Antibody Fv variants against a TIGR04076 family protein

The target is a TIGR04076 family protein from Actinomycetota: MLPGSERVRVVVEKIDEMRGSGRVGDSFEVNGTALTLPPGGTFCPEALAVVLPIVVMRQSPLPADSWLIRKPWICGADARENLVMRVEGLDADEQESTEPGTEVTE

The starting Fv, numbered sequentially along each chain: VH: EVQLVQSGAEVKKPGSSVKVSCKASGYTFNNYVISWVRQAPGQGLEWMGEIAPSYGTTYYAQKFQGRVTITADESTSTAYMELSSLRSEDTAVYYCARRKVDTSYFLYWGQGTLVTVSS VL: NFMLTQPHSVSESPGKTVTISCTRSSGGTLGASVQWYQQRPGSAPTTVIYRVYRRPSGVPDRFSGSIDSSSNSASLTISGLKTEDEADYYCQSGEPFEITIVFGGGTKLTVL

Folding the sequences together gives this model.
């Protein structure tokens, strides 16, 4: 594993039928060993359990052509919901997920 | 700091071609996608296509398929958009913009290049 | 592909709040990838909101975004309007399962 891990965000992209696994737009970020939610945010523990192994893999520096980067989505466990999560790497210049009200002035 | 600096304005005749450059700096060029977006006078933003330099894949909007060619030169960190068979309705400002391969949002835009096609 | 519909124009007084809508045409769900770009006359677009509600560094917190799945729409809200907010605003989104780029038609914001 190369020095330094990637910052990773998970976002619930789509839900066809809401059955209690959360809402479209629910998100969390992982930086190193720290998982954070937006202020006042929640994330379904079942969806979290499905996606966490993928997050750990995505924290590794991967070539831009790897399948995990080119196809960055994962479905939740409840097929009736059809909950889709996207796992994306954060640019170094993106702020932490502590929005709103966290503006960085240099 | 991430910057996208585009080539200067061009005046072209109908039937000719134009090639606009977008020089990237402040990041690892191959790790990101460069998209091209144009805007005709008084009109909205129109996505034309993009290139992922790390694996050479291009995607073009159907409207421009066959007329647009997007390329990249990794050694100079520069993307190019070439539009052929120019018509007067191709008069527009052409922008490059950067996104990650795994995202669909642009945080950085070039300054724009005015291309004027006049008879 | 699908279309994103925005009002052609909106106006409001300085200090007030305006909301600009972005509605996806039928045939699919608007996902949590909605961006908002501000464009002042003669300038390149700049990103004011991405991922529905996130602000890039340097964008004031009076800019906010939201999504309403029941109406298949997203909104940009600008509170405490300033004359410098007078610009064209474009939403942008795509399909939830793939990277696609679709722009709305744009909204001209006038600050009276």
């Amino acid at each position: 594993m190369l020095p330094g891990s990637e910052r990773v965000r998970v976002v619930v992209e789509k839900i066809d039928e809401m059955r209690g696994s959360g809402r479209v737009g629910d998100s969390f970020e992982v930086n190193g060993t720290a998982l954070t939610l937006p202020p006042g945010g929640t994330f379904c523990p079942e969806a979290l359990a499905v996606v966490l192994p993928i997050v750990v893999m995505r924290q590794s520096p991967l070539p831009a052509d790897s399948w995990l980067i080119r196809k960055p989505w994962i479905c939740g466990a409840d097929a009736r919901e059809n909950l889709v999560m996207r796992v994306e790497g954060l640019d170094a210049d993106e702020q932490e997920s502590t929005e709103p009200g966290t503006e960085v002035t240099e | 700091e991430v910057q996208l600096v585009q080539s200067g304005a061009e005046v072209k005749k109908p039937g000719s071609s134009v090639k606009v450059s977008c020089k990237a700096s402040g990041y690892t060029f191959n790790n990101y996608v460069i998209s091209w977006v144009r805007q005709a006078p008084g009109q909205g933003l129109e996505w034309m296509g993009e290139i992922a330099p790390s694996y050479g894949t291009t995607y073009y909007a159907q409207k421009f398929q066959g007329r647009v060619t997007i390329t990249a030169d990794e050694s100079t960190s520069t993307a190019y958009m070439e539009l052929s068979s120019l018509r007067s309705e191709d008069t527009a400002v052409y922008y490059c913009a950067r996104r990650k391969v795994d995202t669909s949002y642009f945080l950085y835009w070039g300054q724009g290049t005015l291309v004027t096609v006049s008879s | 592909n699908f279309m994103l519909t925005q009002p052609h124009s909106v106006s409001e007084s300085p200090g007030k709040t305006v909301t600009i809508s972005c509605t996806r045409s039928s045939g699919g769900t608007l996902g949590a990838s909605v961006q908002w770009y501000q464009q002042r006359p003669g300038s390149a677009p700049t990103t004011v909101i991405y991922r529905v509600y996130r602000r890039p560094s340097g964008v004031p917190d009076r800019f906010s975004g939201s999504i309403d799945s029941s109406s298949n729409s997203a909104s940009l809200t600008i509170s405490g309007l300033k004359t410098e907010d007078e610009a064209d605003y474009y939403c942008q989104s795509g399909e939830p399962f793939e990277i696609t780029i679709v722009f709305g038609g744009g909204t001209k914001l006038t600050v009276l």

All structures and binding outcomes here are computed predictions, not measurements.

1. The first step is light-chain R51Y + F97L. R51 forms salt bridges with target E13 and E88, rests on target V11 and sits near the like-charged target R86, while F97 lies against target K14 and V84. The variant ranks about level, so the start remains the working design. Y51 keeps the V11 contact and hydrogen-bonds to target R86, and L97 meets target W73. Heavy-chain K100 switches its salt bridge from target D91 to E88, which may offset the loss of the arginine.

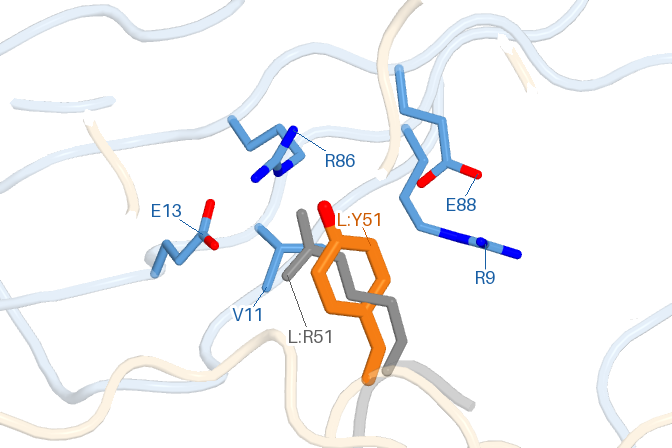
Light-chain R51Y near target E13, R86 and E88, with the old side chain gray, the new one orange and the target's residues blue. Each close-up shows one of several predicted models, with close polar atoms joined by dashes; the text follows the consensus of the predictions, so the two can differ.

2. Next comes heavy-chain D102F + light-chain R54G. D102 pairs with target R58, hydrogen-bonds to the target G89 backbone and touches target I69, P72 and E88. R54 contacts target R9, S27 and E29. Computed binding goes down sharply, and no reliable pose emerges. A phenyl ring cannot replace the aspartate's polar bonds, a plausible cause, though the glycine may contribute.

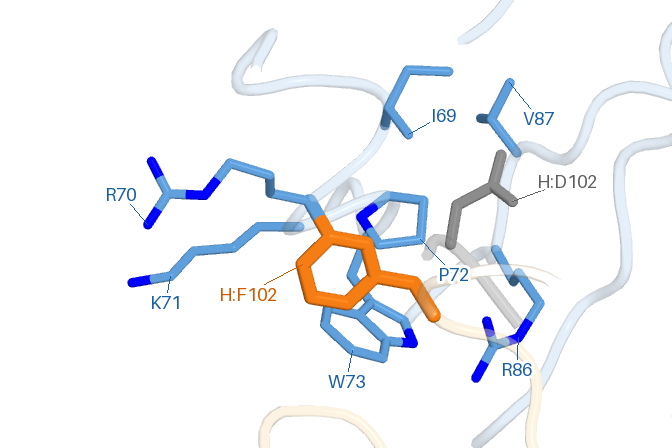
Heavy-chain D102F among target I69, P72, W73 and R86.

3. Light-chain R55Y replaces an arginine that only grazes the target's C-terminal stretch, at Q95 and E99 to T102. It ranks lower than the working design, with an uncertain pose. A positive charge may suit that acidic stretch, but such faint contacts do not explain the result.

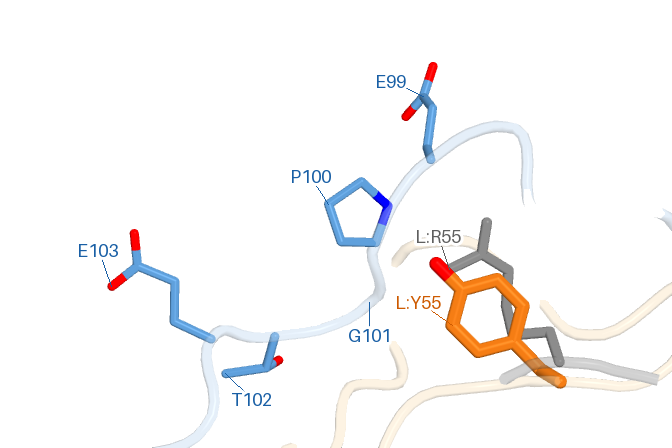
Light-chain R55Y beside target E99 to E103.

4. In light-chain A32L + Y50F, the alanine shares a backbone hydrogen bond with target E13, and the framework tyrosine leans on target E94. The pair ranks far worse and cannot be placed with confidence. Leucine may be too large where the backbones approach so closely, although the missing tyrosine hydroxyl could also matter.

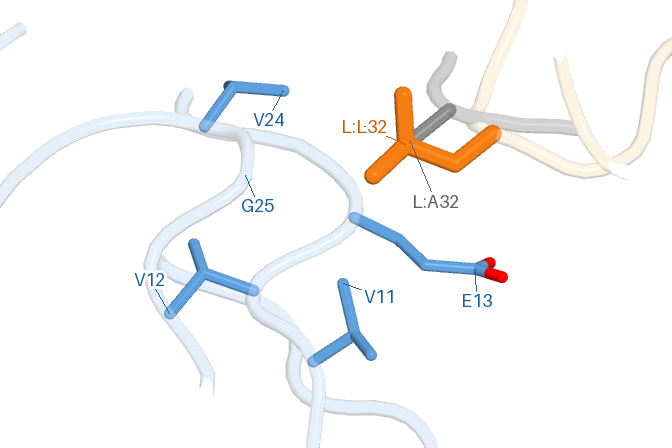
Light-chain A32L near target V11, V12 and E13.

5. Heavy-chain Y105N + light-chain F97V exchanges an aromatic residue in each CDR3. Y105 hydrogen-bonds to target R9 and E94, and F97 covers target K14 and V84. This variant is predicted to bind much more weakly and has no dependable pose. Leucine at light-chain 97 is tolerated in step 1, which casts suspicion on the lost tyrosine, but the shorter, branched valine need not behave like leucine.

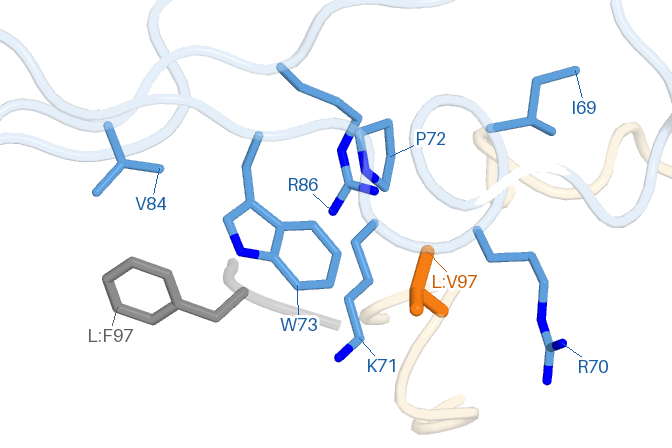
Light-chain F97V, laid onto the earlier design's pose, with target P72, W73 and V84.

6. This step makes heavy-chain S54L + light-chain R54E. S54 scarcely reaches target A64 and D65, while R54 bonds to target S27 and E29 but lies against the positive target R9. The variant ranks higher and becomes the working design. The pose shifts, with heavy-chain L54 settling against target L2, A64 and I69 and light-chain E54 hydrogen-bonding to target S97. Heavy-chain K100 gains bonds to target E88 and G89 and leaves the vicinity of target R58, while heavy-chain R98 loses its salt bridge to target D91. Added hydrophobic contact and reduced repulsion are both plausible reasons, and the step cannot separate them.

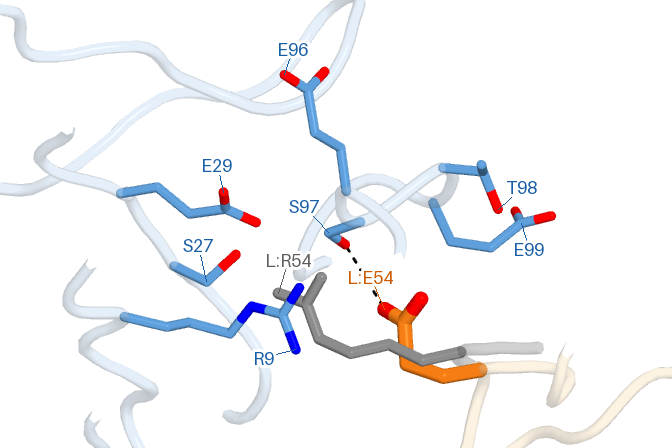
Light-chain R54E with target R9, S27, E29 and S97.

7. Heavy-chain Y55D changes a CDR-H2 tyrosine lying against target A64, I69 and R70. Computed binding goes up, and the mutation joins the working design. D55 keeps the A64 contact and forms a salt bridge with target R70, while heavy-chain L54 trades target I69 for M1. The new charge pair is a likely contributor.

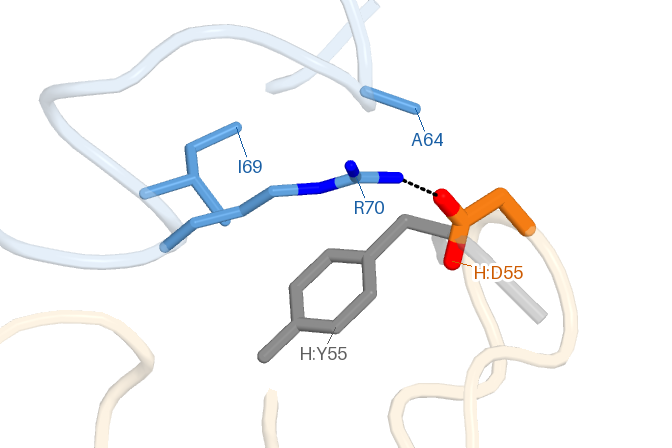
Heavy-chain Y55D facing target A64, I69 and R70.

8. Light-chain Y53N alters a CDR-L2 residue that has no lasting target contact in the current pose. The ranking hardly moves, and the mutation is not kept. N53 finds no steady partner either, consistent with a peripheral position. Light-chain R51 gains a salt bridge to target E94 without evident benefit.

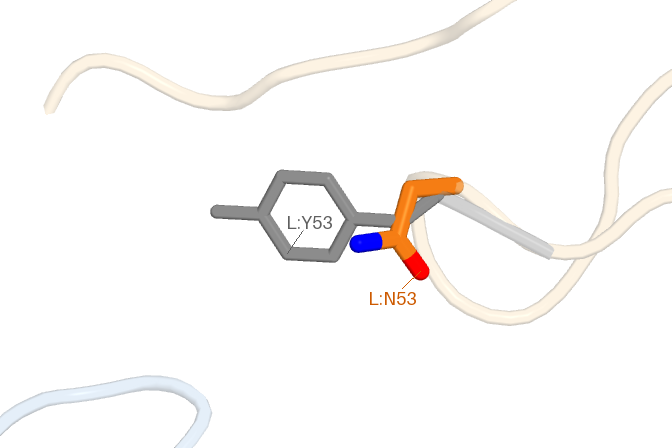
Light-chain Y53N, with no target residue close enough to be drawn.

9. Heavy-chain D55Y + light-chain Y53N replaces the aspartate that touches target A64 and pairs with target R70, along with the unengaged tyrosine. Computed binding is essentially unchanged, and the working design stays. Y55 rests on target A64 and R70, and N53 brushes target G101 and T102. Step 7 would suggest a loss, and the contacts do not explain its absence, so the aspartate's advantage may depend on context.

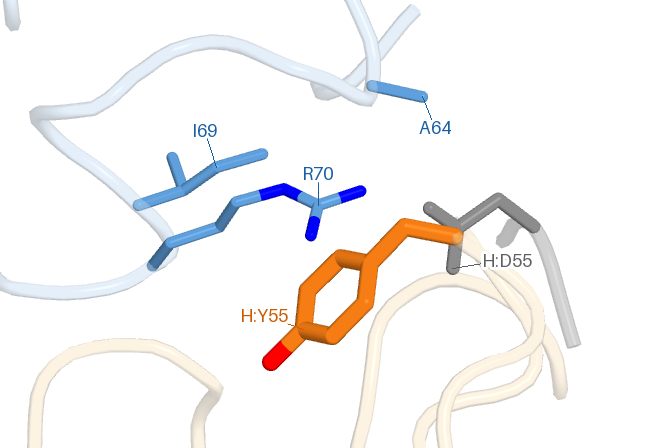
Heavy-chain D55Y beside target A64, I69 and R70.

10. Heavy-chain D102G removes the CDR-H3 side chain that pairs with target R58 and fits against target P72 and E88. The residue also hydrogen-bonds to the target G89 backbone and, through its own backbone, to target R86. The variant ranks far lower, and its pose is unresolved. This single mutation isolates the importance of D102, which probably anchors the loop. Glycine lacks the carboxylate and may also loosen the backbone.

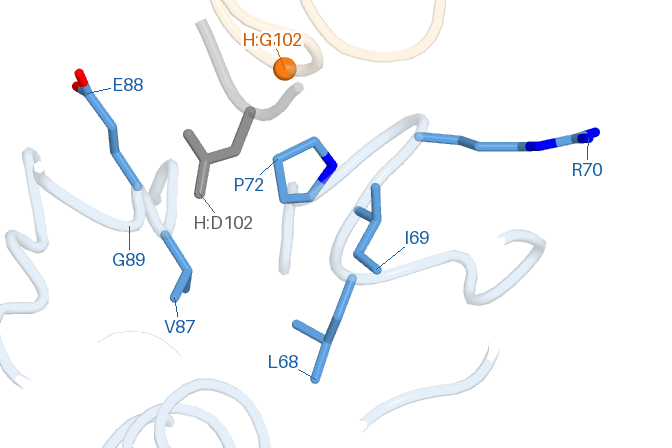
Heavy-chain D102G among target I69, P72, E88 and G89.

11. With light-chain S33F + E95D, the old serine lightly touches target E13 and R86, and the glutamate forms a salt bridge with target K14. The pair underperforms badly in silico, yielding no trustworthy pose. Phenylalanine may crowd the interface, or the shorter aspartate may fail to reach the lysine, but neither is tested alone.

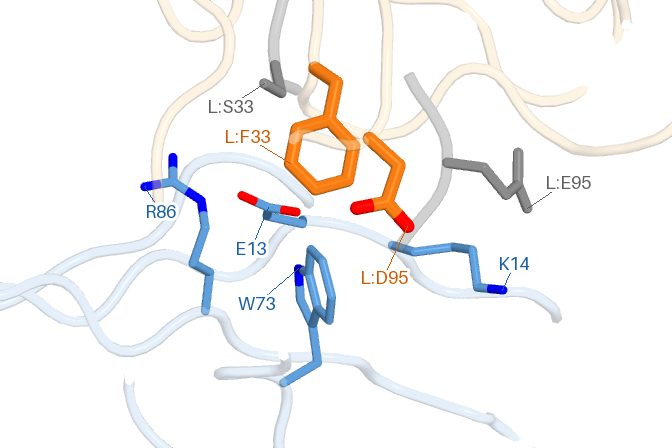
Light-chain S33F + E95D with target E13, K14, W73 and R86.

12. Heavy-chain L54N + S104F changes the leucine lying on target M1, L2 and A64 and the serine hydrogen-bonded to target R86. Predicted binding is much weaker. In a shifted pose, N54 just reaches target A64, F104 lies on target W73 with no bond to R86, and heavy-chain N31 and Y32 lose contacts with target L2 and D91, respectively. Both the lost hydrophobic packing and the ring at a polar site could be responsible.

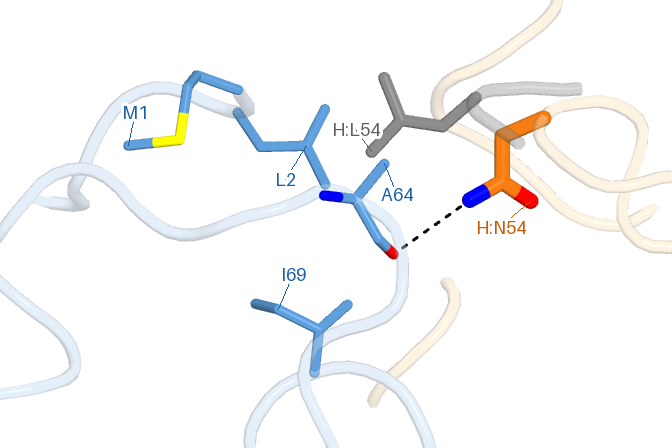
Heavy-chain L54N near target M1, L2, A64 and I69.

13. Heavy-chain S104Y + light-chain P96I alters the same partner of target R86, together with a proline nestled against target K14, W73 and V84. It ranks far worse than the working design. Y104 meets target W73, I96 no longer reaches target V84, and neither heavy-chain 104 nor D102 now bonds to target R86. Taken with step 12, this suggests that a ring at 104 disturbs the bonding around that arginine, though each variant carries a second mutation.

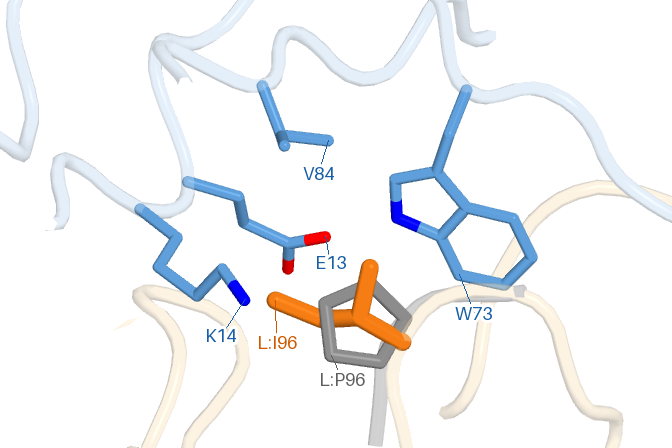
Light-chain P96I with target K14, W73 and V84.

14. In light-chain A32S + I99V, A32 sits against target E13, bonded backbone to backbone, while I99 only skims target R70. Computed binding falls steeply, and the Fv cannot be placed reliably. As in step 4, losing the alanine accompanies a large drop, so this site may tolerate neither bulk nor polarity. I99 could also support the shape of CDR-L3, and the contacts do not settle the cause.

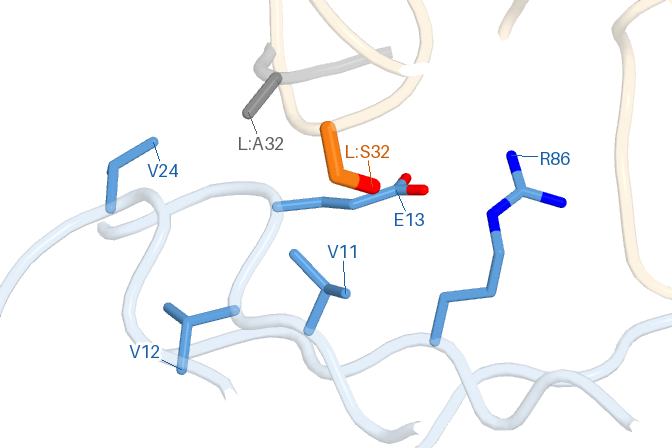
Light-chain A32S, laid onto the earlier design's pose, near target V11, V12 and E13.

15. Heavy-chain K100E + Y105R changes the charge of CDR-H3. K100 forms salt bridges with target E88 and E94 and bonds to the target G89 backbone, and Y105 hydrogen-bonds to the same glutamates. The variant ranks much lower. The pose shifts, neither new residue holds a steady contact, and heavy-chain L54 leaves target M1 and L2. E100 is probably repelled by the acidic patch, and R105, despite its complementary charge, may not reproduce the ring's fit.

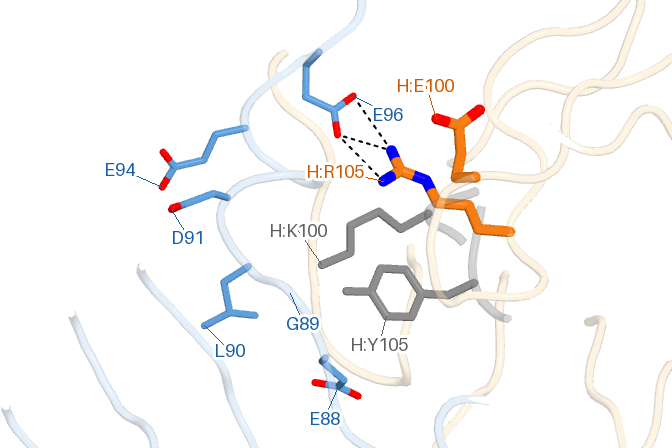
Heavy-chain K100E + Y105R with target E88, G89, D91 and E94.

16. Heavy-chain S104D + light-chain Y53N replaces the serine bonded to target R86 and the tyrosine with no steady partner. The variant is predicted to bind more tightly, and both mutations enter the working design. D104 forms a salt bridge with target R86, N53 touches target E99, and light-chain R51 gains a salt bridge to target E94. Since Y53N alone is neutral in step 8, even with that R51 bridge, the likelier source is D104, a compact acid facing an arginine.

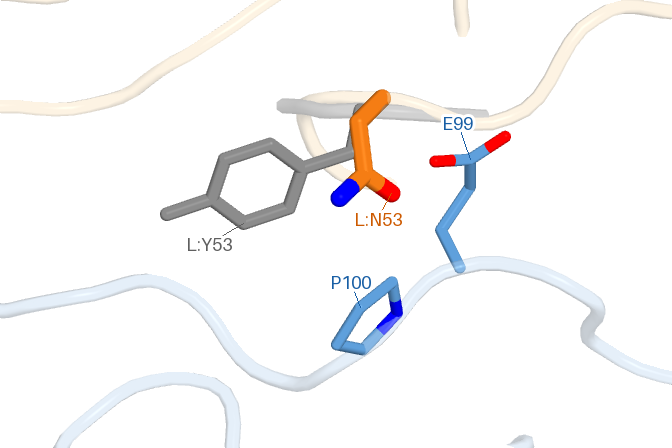
Light-chain Y53N beside target E99 and P100.

17. Light-chain V52L lengthens a side chain that makes only glancing contact with target T102. It ranks about the same and is not carried forward. L52 has no persistent target contact, so the extra carbon probably adds nothing at the interface.

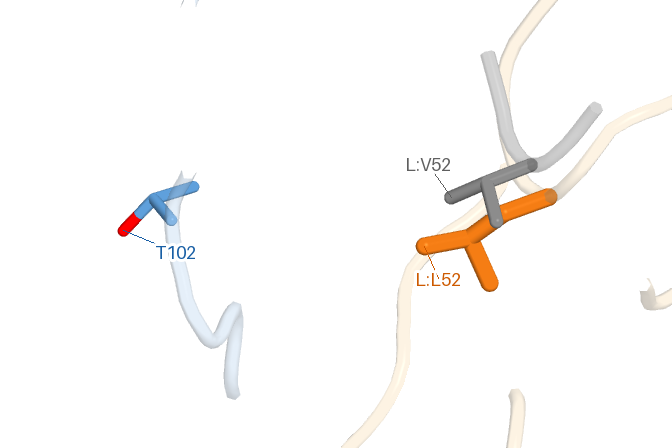
Light-chain V52L near target T102.

The best design overall is that of step 16, which carries heavy-chain S54L + Y55D + S104D and light-chain Y53N + R54E. It ranks far higher than the start, and its interface is predicted with confidence.

Its sequence: VH: EVQLVQSGAEVKKPGSSVKVSCKASGYTFNNYVISWVRQAPGQGLEWMGEIAPLDGTTYYAQKFQGRVTITADESTSTAYMELSSLRSEDTAVYYCARRKVDTDYFLYWGQGTLVTVSS VL: NFMLTQPHSVSESPGKTVTISCTRSSGGTLGASVQWYQQRPGSAPTTVIYRVNERPSGVPDRFSGSIDSSSNSASLTISGLKTEDEADYYCQSGEPFEITIVFGGGTKLTVL

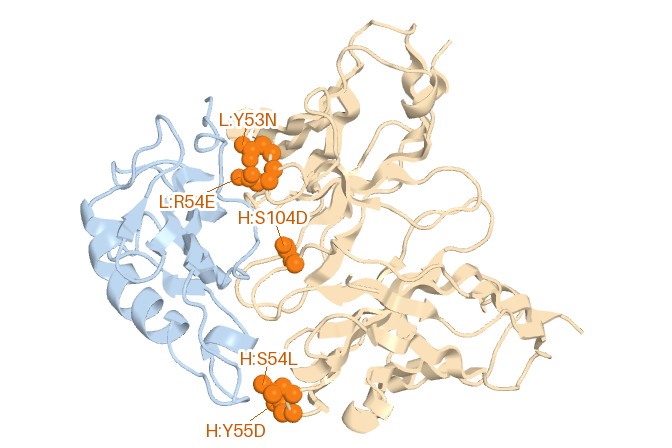
The whole final complex, with the target pale blue, the binder pale orange and the side chains that differ from the start as orange spheres.

The predictions favor a CDR-H3 whose charges match the target's R86 to G89 strand and its surroundings. Heavy-chain 102 has the clearest requirement, an aspartate to meet target R58 and the G89 backbone. A small acid appears to suit heavy-chain 104, opposite target R86. Target E88 and E94 call for positive partners at heavy-chain 100 and light-chain 51, although the latter tolerates tyrosine in the starting design, and heavy-chain Y105 adds a ring and a hydroxyl against E88.

Around this core, the predictions favor a hydrophobic heavy-chain 54 against target M1, L2 and A64 and, less firmly, an acid at heavy-chain 55 beside target R70. The higher-ranked designs keep light-chain A32 and S33 near target E13, light-chain E95 paired with target K14, and light-chain P96 and F97 over target W73 and V84. They also carry glutamate at light-chain 54, where arginine sits against target R9. Most of these preferences rest on paired mutations and remain tentative. Light-chain 52 and 53 tolerate the replacements tried, whereas light-chain 55 does better as arginine than as tyrosine.

The changes to avoid are loss of heavy-chain D102 and, on the evidence of pairs, rings at heavy-chain 104, charge reversal at heavy-chain 100, loss of heavy-chain Y105 and larger side chains at light-chain 32 and 33.